Biochemist: A lone tryptophan sits on a loop at one edge of this site, which belongs to a DUF3658 domain-containing protein from Pseudomonadota.

The target sequence is: MSSTDALDNFILDAVDSSWQKVAMVVAKAITDQGLEFPKSEDDAEFVASRIRLLVQAGHLEAAGDVSNWRFSEIRRAAISAGAA

Our 81-residue minibinder starts as: SSEEESKKLERFMKLLLGFFIAYKEGGEDREFERRLFKNAKKAYKNLSEEQRKIVAKKLGQKDVYDFEEFLFSFLKKALNQ

Predicted structure:
Amino acid sequence: MSSTDALDNFILDAVDSSWQKVAMVVAKAITDQGLEFPKSEDDAEFVASRIRLLVQAGHLEAAGDVSNWRFSEIRRAAISAGAA
Amino acid sequence: SSEEESKKLERFMKLLLGFFIAYKEGGEDREFERRLFKNAKKAYKNLSEEQRKIVAKKLGQKDVYDFEEFLFSFLKKALNQ
């Protein structure tokens, strides 16, 4: 399992059907001892990029401006409920 | 070893960053924030004196002694909001 797969699964497991702040998910991911991050990137921005991709793929819904993750919320989309 | 010491510093810096992100922008998950505070304080105490100086310098502080008290007083006040 790649490090990006592990992070994507972490994000999907942390997010439920209730709206929650992207920043809280980012904080949880970057402090988790079981996840590894690329050395060449800002960890928080890396997590935010994976969240944007999961929204684009239809696994998460977004409210606010996902390009500005500090002012955005996410929740599970109905179609992703069993995928993790 | 120096690899183990570097990991201790990295761990502390990630916990501190995560706490500030959660506190400033993450909304309400007080239990998670309390865990971060507890873990950050433990990780800080696990640093050598030299590493504590590096942390203070990275955060723009001149005096390591006052920095520790300032930081953890600030984090504690954040948890009570």
């Amino acid at each position: 399992m790649s490090s990006t797969d592990a992070l994507d699964n972490f994000i999907l497991d942390a997010v439920d059907s209730s709206w929650q702040k992207v920043a809280m998910v980012v904080a949880k991911a970057i402090t988790d001892q079981g996840l590894e991050f690329p050395k060449s990137e800002d960890d928080a921005e890396f997590v935010a990029s994976r969240i944007r991709l999961l929204v684009q793929a239809g696994h998460l819904e977004a409210a606010g401006d996902v390009s500005n993750w500090r002012f955005s919320e996410i929740r599970r989309a109905a179609i992703s409920a069993g995928a993790a | 070893s120096s690899e183990e010491e570097s990991k201790k510093l990295e761990r502390f810096m990630k916990l501190l960053l995560g706490f500030f992100i959660a506190y400033k922008e993450g909304g309400e998950d007080r239990e998670f924030e309390r865990r971060l505070f507890k873990n950050a304080k433990k990780a800080y105490k696990n640093l050598s004196e030299e590493q504590r100086k590096i942390v203070a310098k990275k955060l723009g502080q001149k005096d390591v002694y006052d920095f520790e008290e300032f930081l953890f007083s600030f984090l504690k006040k954040a948890l009570n909001q």

How do they meet?

Structural biologist: Every structure and outcome here comes from a prediction model, and none is measured. The binder's first helix runs along a target helix. Binder I21 touches that tryptophan, W69, along with target A23 and A27, while binder F32 rests on target M24, A27 and K28. Each mutant is compared with the working design, meaning the best so far.

Biochemist: What does E25→R + G27→N do to the binder?

Structural biologist: Predicted affinity falls sharply, and no reliable binding arrangement emerges. Binder E25 has a salt bridge to target R70, and loop residue G27 grazes target K21 and M24. Charge repulsion or a crowded loop could be responsible.

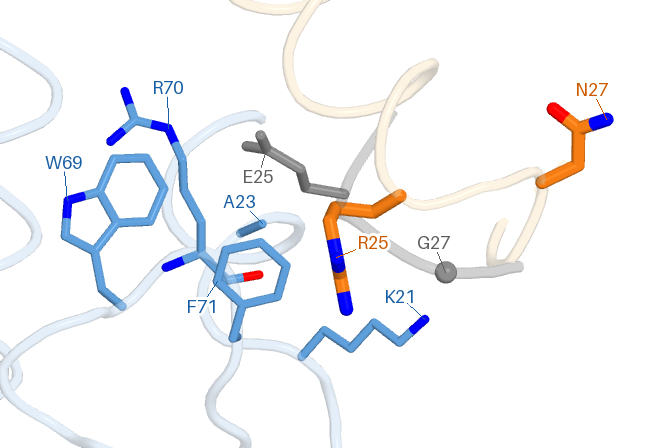
E25→R + G27→N near target K21, W69 and R70, with old side chains gray, new ones orange and target residues blue. Each close-up shows one of several predicted models, with close polar atoms joined by dashes; a bond that most other predictions lack is treated as absent in the text.

Biochemist: And K14→R + F20→Y, in the first helix?

Structural biologist: That scores above the start and becomes the working design. Binder R14 keeps the lysine's salt bridge to target D43 and adds packing on I30 and F37, plausibly through its broad, flat guanidinium group. Neither residue at position 20 steadily touches the target, though this pair cannot separate the contributions.

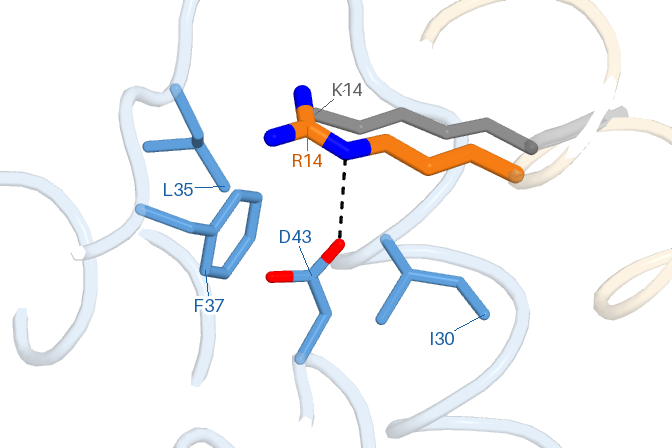
K14→R with target I30, L35, F37 and D43.

Biochemist: What about L36→E, in the second helix?

Structural biologist: It is predicted to weaken binding. Binder L36 packs against target T31, whereas glutamate finds no lasting partner and the binder docks differently. A charge seems a poor substitute for that nonpolar contact.

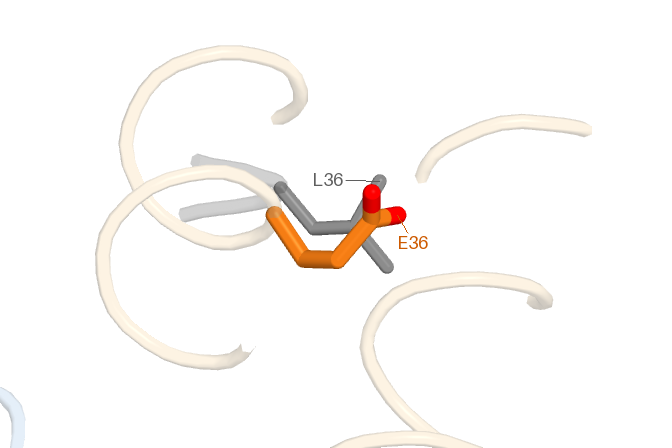
L36→E, with the old binder overlaid on the new pose and no target residue near enough to draw.

Biochemist: How does L17→V + I21→M + A22→E + E28→D fare?

Structural biologist: It scores far below the working design, with no dependable pose. The original residues cover a largely nonpolar stretch of target: L17 on I30, I21 on A23 and A27, A22 on M24, and E28 on K21 and M24. Reshaping them together may spoil the fit.

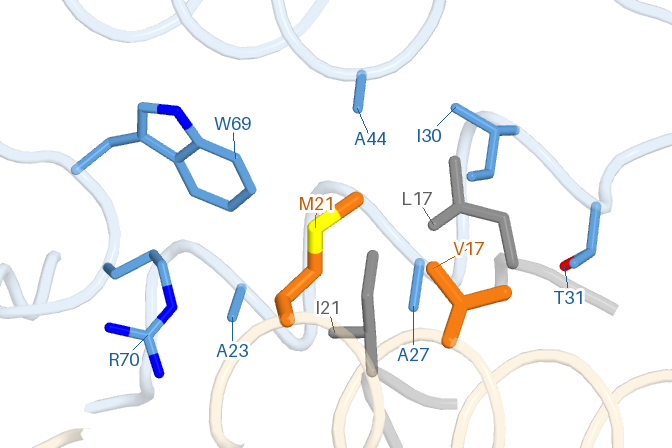
I21→M and L17→V with target A23, A27, I30 and W69.

Biochemist: Take R14→F + L17→Y + I21→V + E25→Y.

Structural biologist: Predicted affinity decreases greatly. The binder adopts another pose, where none of these positions holds the target. Gone are the packing on I30, A23 and A27 and the salt bridges from R14 to target D43 and from E25 to target K21, its partner in the working design. Aromatic rings cannot supply those charge pairs.

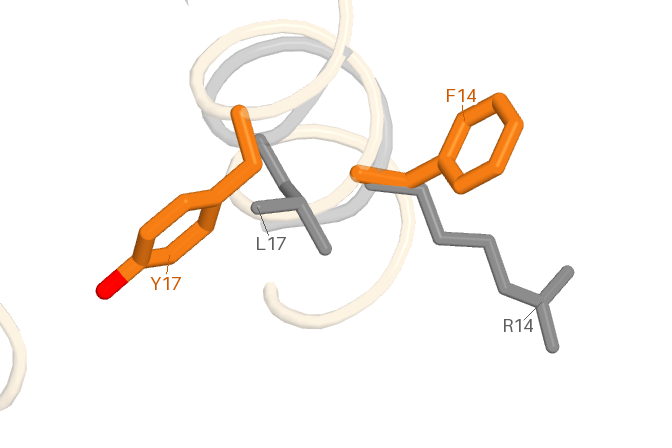
R14→F and L17→Y, with the old binder overlaid on the new pose and no target residue within drawing range.

Biochemist: And L15→Q + E28→Y + D29→L + L36→F?

Structural biologist: This mutant is far inferior by the score. Binder Q15 stays on target T31 and adds a hydrogen bond to its backbone, but the pose shifts. Y28 only brushes target M24, L29 forfeits the salt bridge to K28, F36 leaves T31, and R14 slips off I30. The new bond apparently cannot offset those losses.

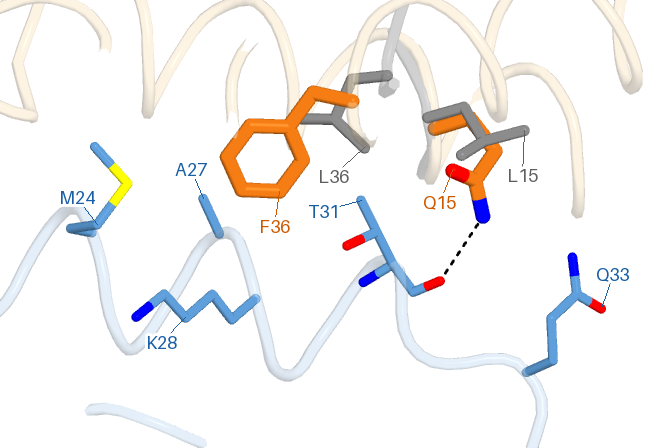
L15→Q and L36→F with target A27, K28, T31 and Q33.

Biochemist: What does I21→M do alone?

Structural biologist: Predicted affinity falls. Isoleucine sits on target A23 and A27, while methionine keeps A23, leaves A27 and reaches V26 and W69. A compact, branched side chain may fit over these small alanines better than a flexible one.

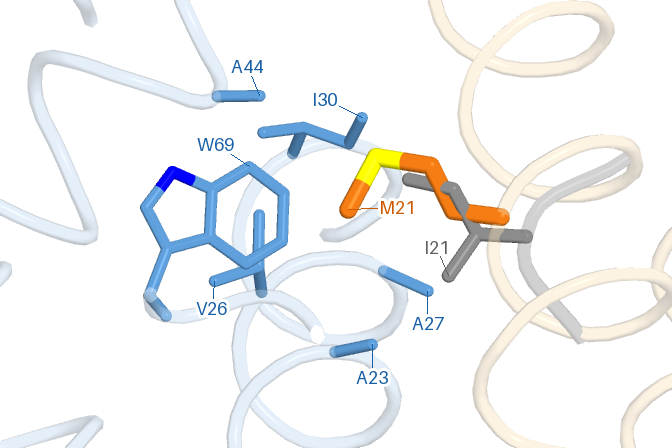
I21→M with target A23, V26, A27 and W69.

Biochemist: How about R11→E + L17→R?

Structural biologist: It scores about level, so the working design stays. Binder E11 loses the arginine's hydrogen bond to the target T31 backbone and only skims Q33. R17 still packs on I30 and gains a salt bridge to D42. These effects may cancel, or both may be small.

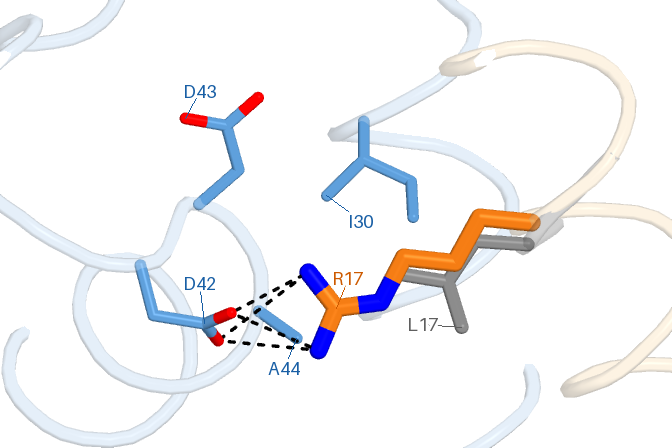
L17→R with target I30, D42 and D43.

Biochemist: What happens with E10→R + R11→W + L17→M + A22→V?

Structural biologist: Predicted affinity rises, and all these replacements are carried forward. Binder E10 has no stable contact, but R10 pairs with target D43 and hydrogen-bonds to the backbone of F37 and P38. W11 trades the arginine's backbone bond for broad packing across T31, D32 and Q33. M17 and V22 stay on I30 and M24, respectively. The new contacts are a plausible explanation, but no replacement is isolated.

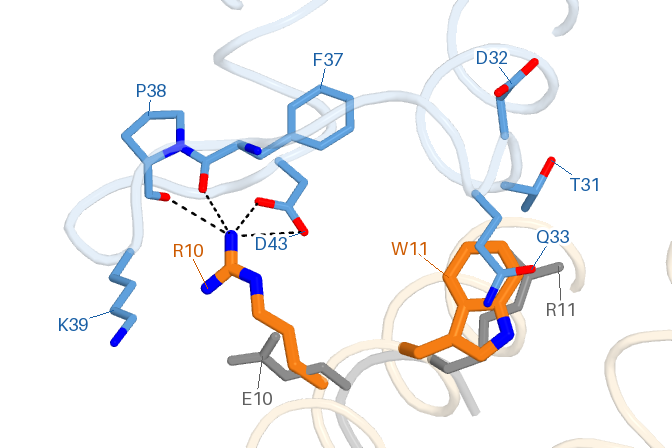
R11→W and E10→R with target T31, Q33, F37, P38 and D43.

Biochemist: And F32→Y, in the second helix?

Structural biologist: Predicted affinity is essentially unchanged, and phenylalanine stays. Tyrosine preserves the packing on target M24, A27 and K28, and adds hydrogen bonds to T31 and the A27 backbone. Those may merely repay the cost of taking its hydroxyl out of water.

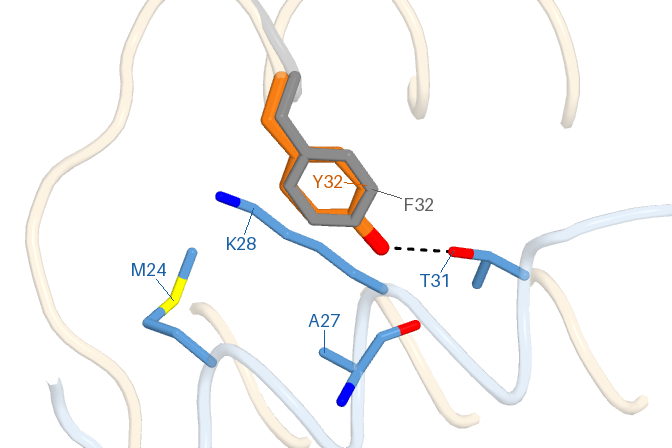
F32→Y with target M24, A27, K28 and T31.

Biochemist: What of R10→N + R14→L + D29→E + F32→M?

Structural biologist: It scores below the working design. The binder sits differently, with all these positions disengaged. That costs R10's bridge to target D43, D29's bridge to K28 and F32's packing. It also removes the hydrogen bonds R14 now makes to the backbone of target I30, D32 and L35, which a leucine side chain cannot form.

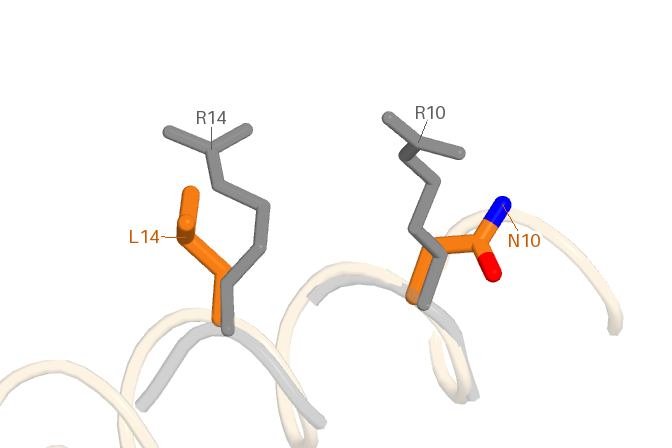
R14→L and R10→N, with the old binder overlaid on the new pose and no target residue close enough to show.

Biochemist: Consider R10→A + E25→A + E28→F + L36→A.

Structural biologist: Predicted affinity decreases. Binder A10 and A36 lose target D43 and T31, respectively, and A25 drops R70, only grazing K21 and A23. F28 gives up a salt bridge to K21, and R14 stops packing on I30. The alanines probably lack the reach, though the blame cannot be divided.

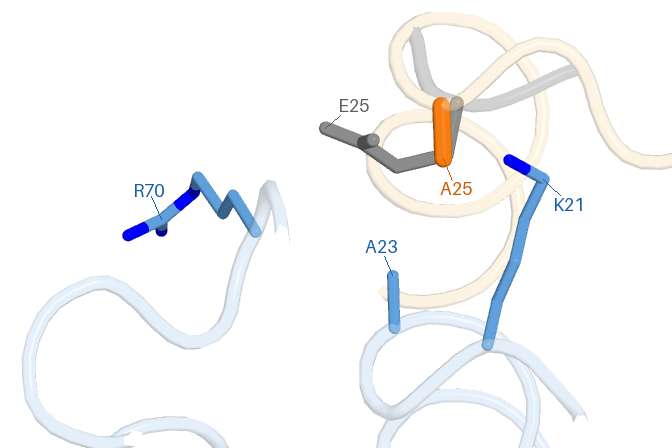
E25→A with target K21, A23 and R70.

Biochemist: And I21→R + E28→K + F32→Y + L36→I?

Structural biologist: That combination is inferior by the score. The pose changes, and none of these residues keeps a steady contact. F32→Y is neutral alone, so suspicion falls on the others. Arginine puts a charge where binder I21 meets nonpolar target A23, A27 and W69, and binder K28 could repel target K21.

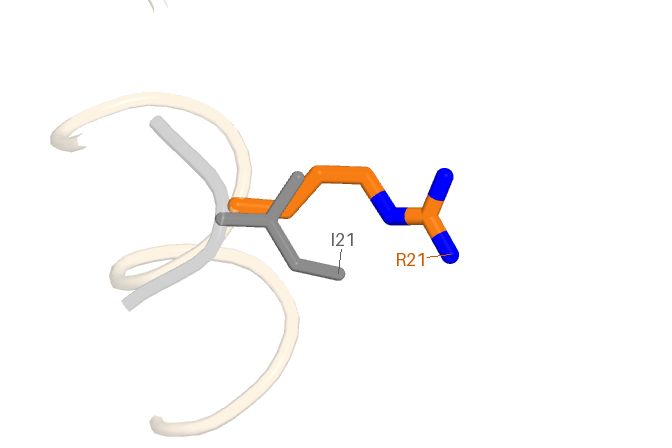
I21→R, with the old binder overlaid on the new pose and no target residue near enough to appear.

Biochemist: What does L15→Y give?

Structural biologist: A predicted weakening of binding. Tyrosine keeps leucine's contact with target T31 and adds a hydrogen bond to Q33. However, neighboring binder R14 loses its packing on I30 and its bonds to the I30 and D32 backbone, pairing with D43 instead. The larger ring seems to unsettle its neighbor.

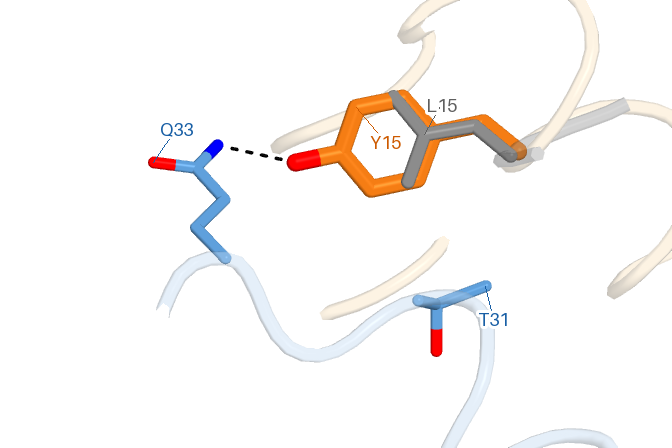
L15→Y with target T31 and Q33.

Biochemist: How does M17→K compare?

Structural biologist: It scores about the same, so methionine remains. Lysine's hydrocarbon stem still lies on target I30, and its tip pairs with D42. As with arginine here, that bridge brings no evident gain, perhaps because water competes for the charges.

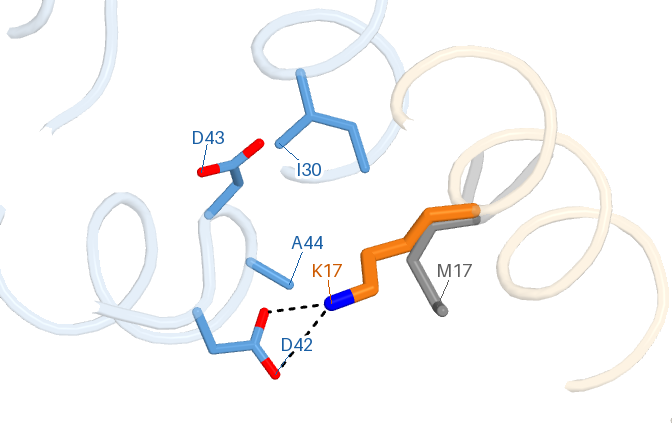
M17→K with target I30, D42 and D43.

Biochemist: And R10→E + R14→T?

Structural biologist: Predicted affinity falls steeply, leaving no trustworthy pose. Both arginines bond to the target backbone, and R10 also pairs with D43. Glutamate would face that aspartate with a like charge, and threonine is probably too short to replace R14.

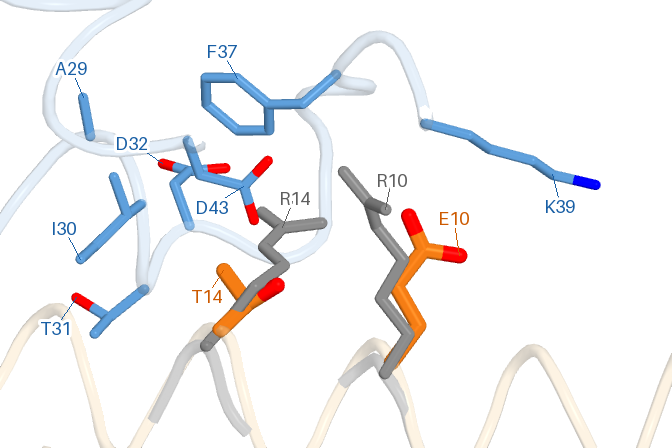
R14→T and R10→E, overlaid on the earlier design's pose, with target I30, D32, F37 and D43.

Biochemist: What about E25→H?

Structural biologist: Predicted affinity increases, making this the working design. In the preceding design, binder E25 packs on target A23 and R70 and makes a backbone hydrogen bond to K21. Histidine keeps only the R70 packing. Its ring may lie well against arginine, but the contacts do not explain the gain.

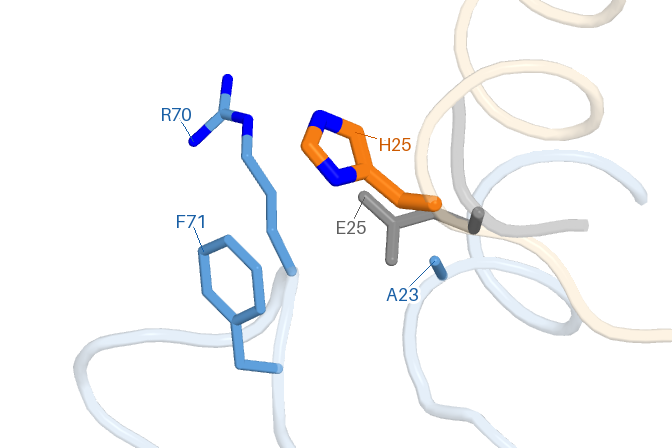
E25→H with target A23, R70 and F71.

Biochemist: And R10→E + M17→L + H25→E + D63→Y?

Structural biologist: It scores below the working design. Binder E25 gains a salt bridge to target R70, L17 holds I30, and position 63 stays out of contact. But E10 loses the links to D43 and the P38 backbone, and R14 comes off I30. Undoing both R10 and H25 may account for the decline.

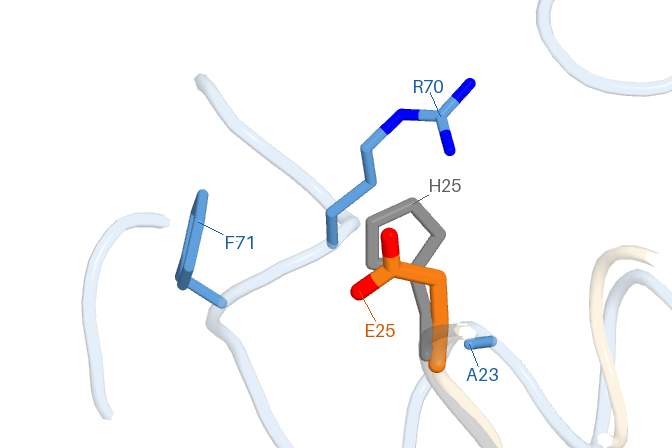
H25→E with target A23, R70 and F71.

Biochemist: Which design is best overall?

Structural biologist: The one carrying E10→R + R11→W + K14→R + L17→M + F20→Y + A22→V + E25→H. It scores far above the start, with a confidently predicted interface.

Its sequence is: SSEEESKKLRWFMRLLMGFYIVYKHGGEDREFERRLFKNAKKAYKNLSEEQRKIVAKKLGQKDVYDFEEFLFSFLKKALNQ

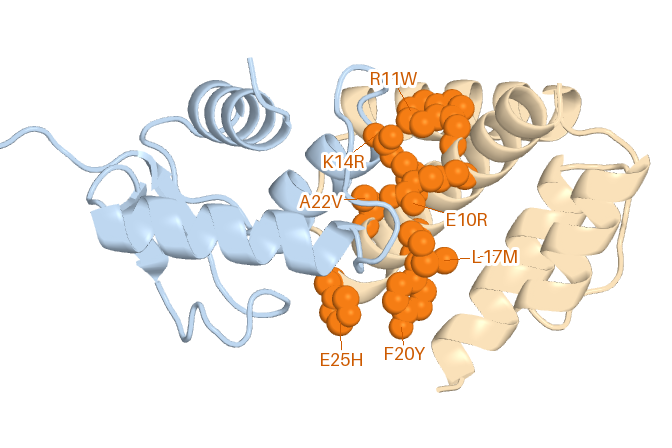
The whole final complex, with the target pale blue, the binder pale orange and side chains that differ from the start as orange spheres.

Biochemist: So what does this target want from a binder?

Structural biologist: The predictions favor arginines at binder positions 10 and 14, reaching target D43 and the backbone from I30 to P38. Every mutant removing either scores lower, although always with other replacements present. Beside them, W11 covers target T31 through Q33.

Along the target helix, the favored surface is nonpolar and closely fitted: I21 on A23, A27 and W69, V22 on M24, an aromatic residue at 32, and leucines at 15 and 36 against T31. Position 17 accepts methionine or lysine, both long enough to lie on I30. At the rim, histidine at 25 is preferred to glutamate beside target R70, and binder D29 pairs with target K28.

The predictions argue against glutamate at 36, methionine at 21, tyrosine at 15 and, less directly, an acid at 10. An extra hydrogen bond or salt bridge often earns nothing here, and it is a poor trade when R14 is displaced from target I30.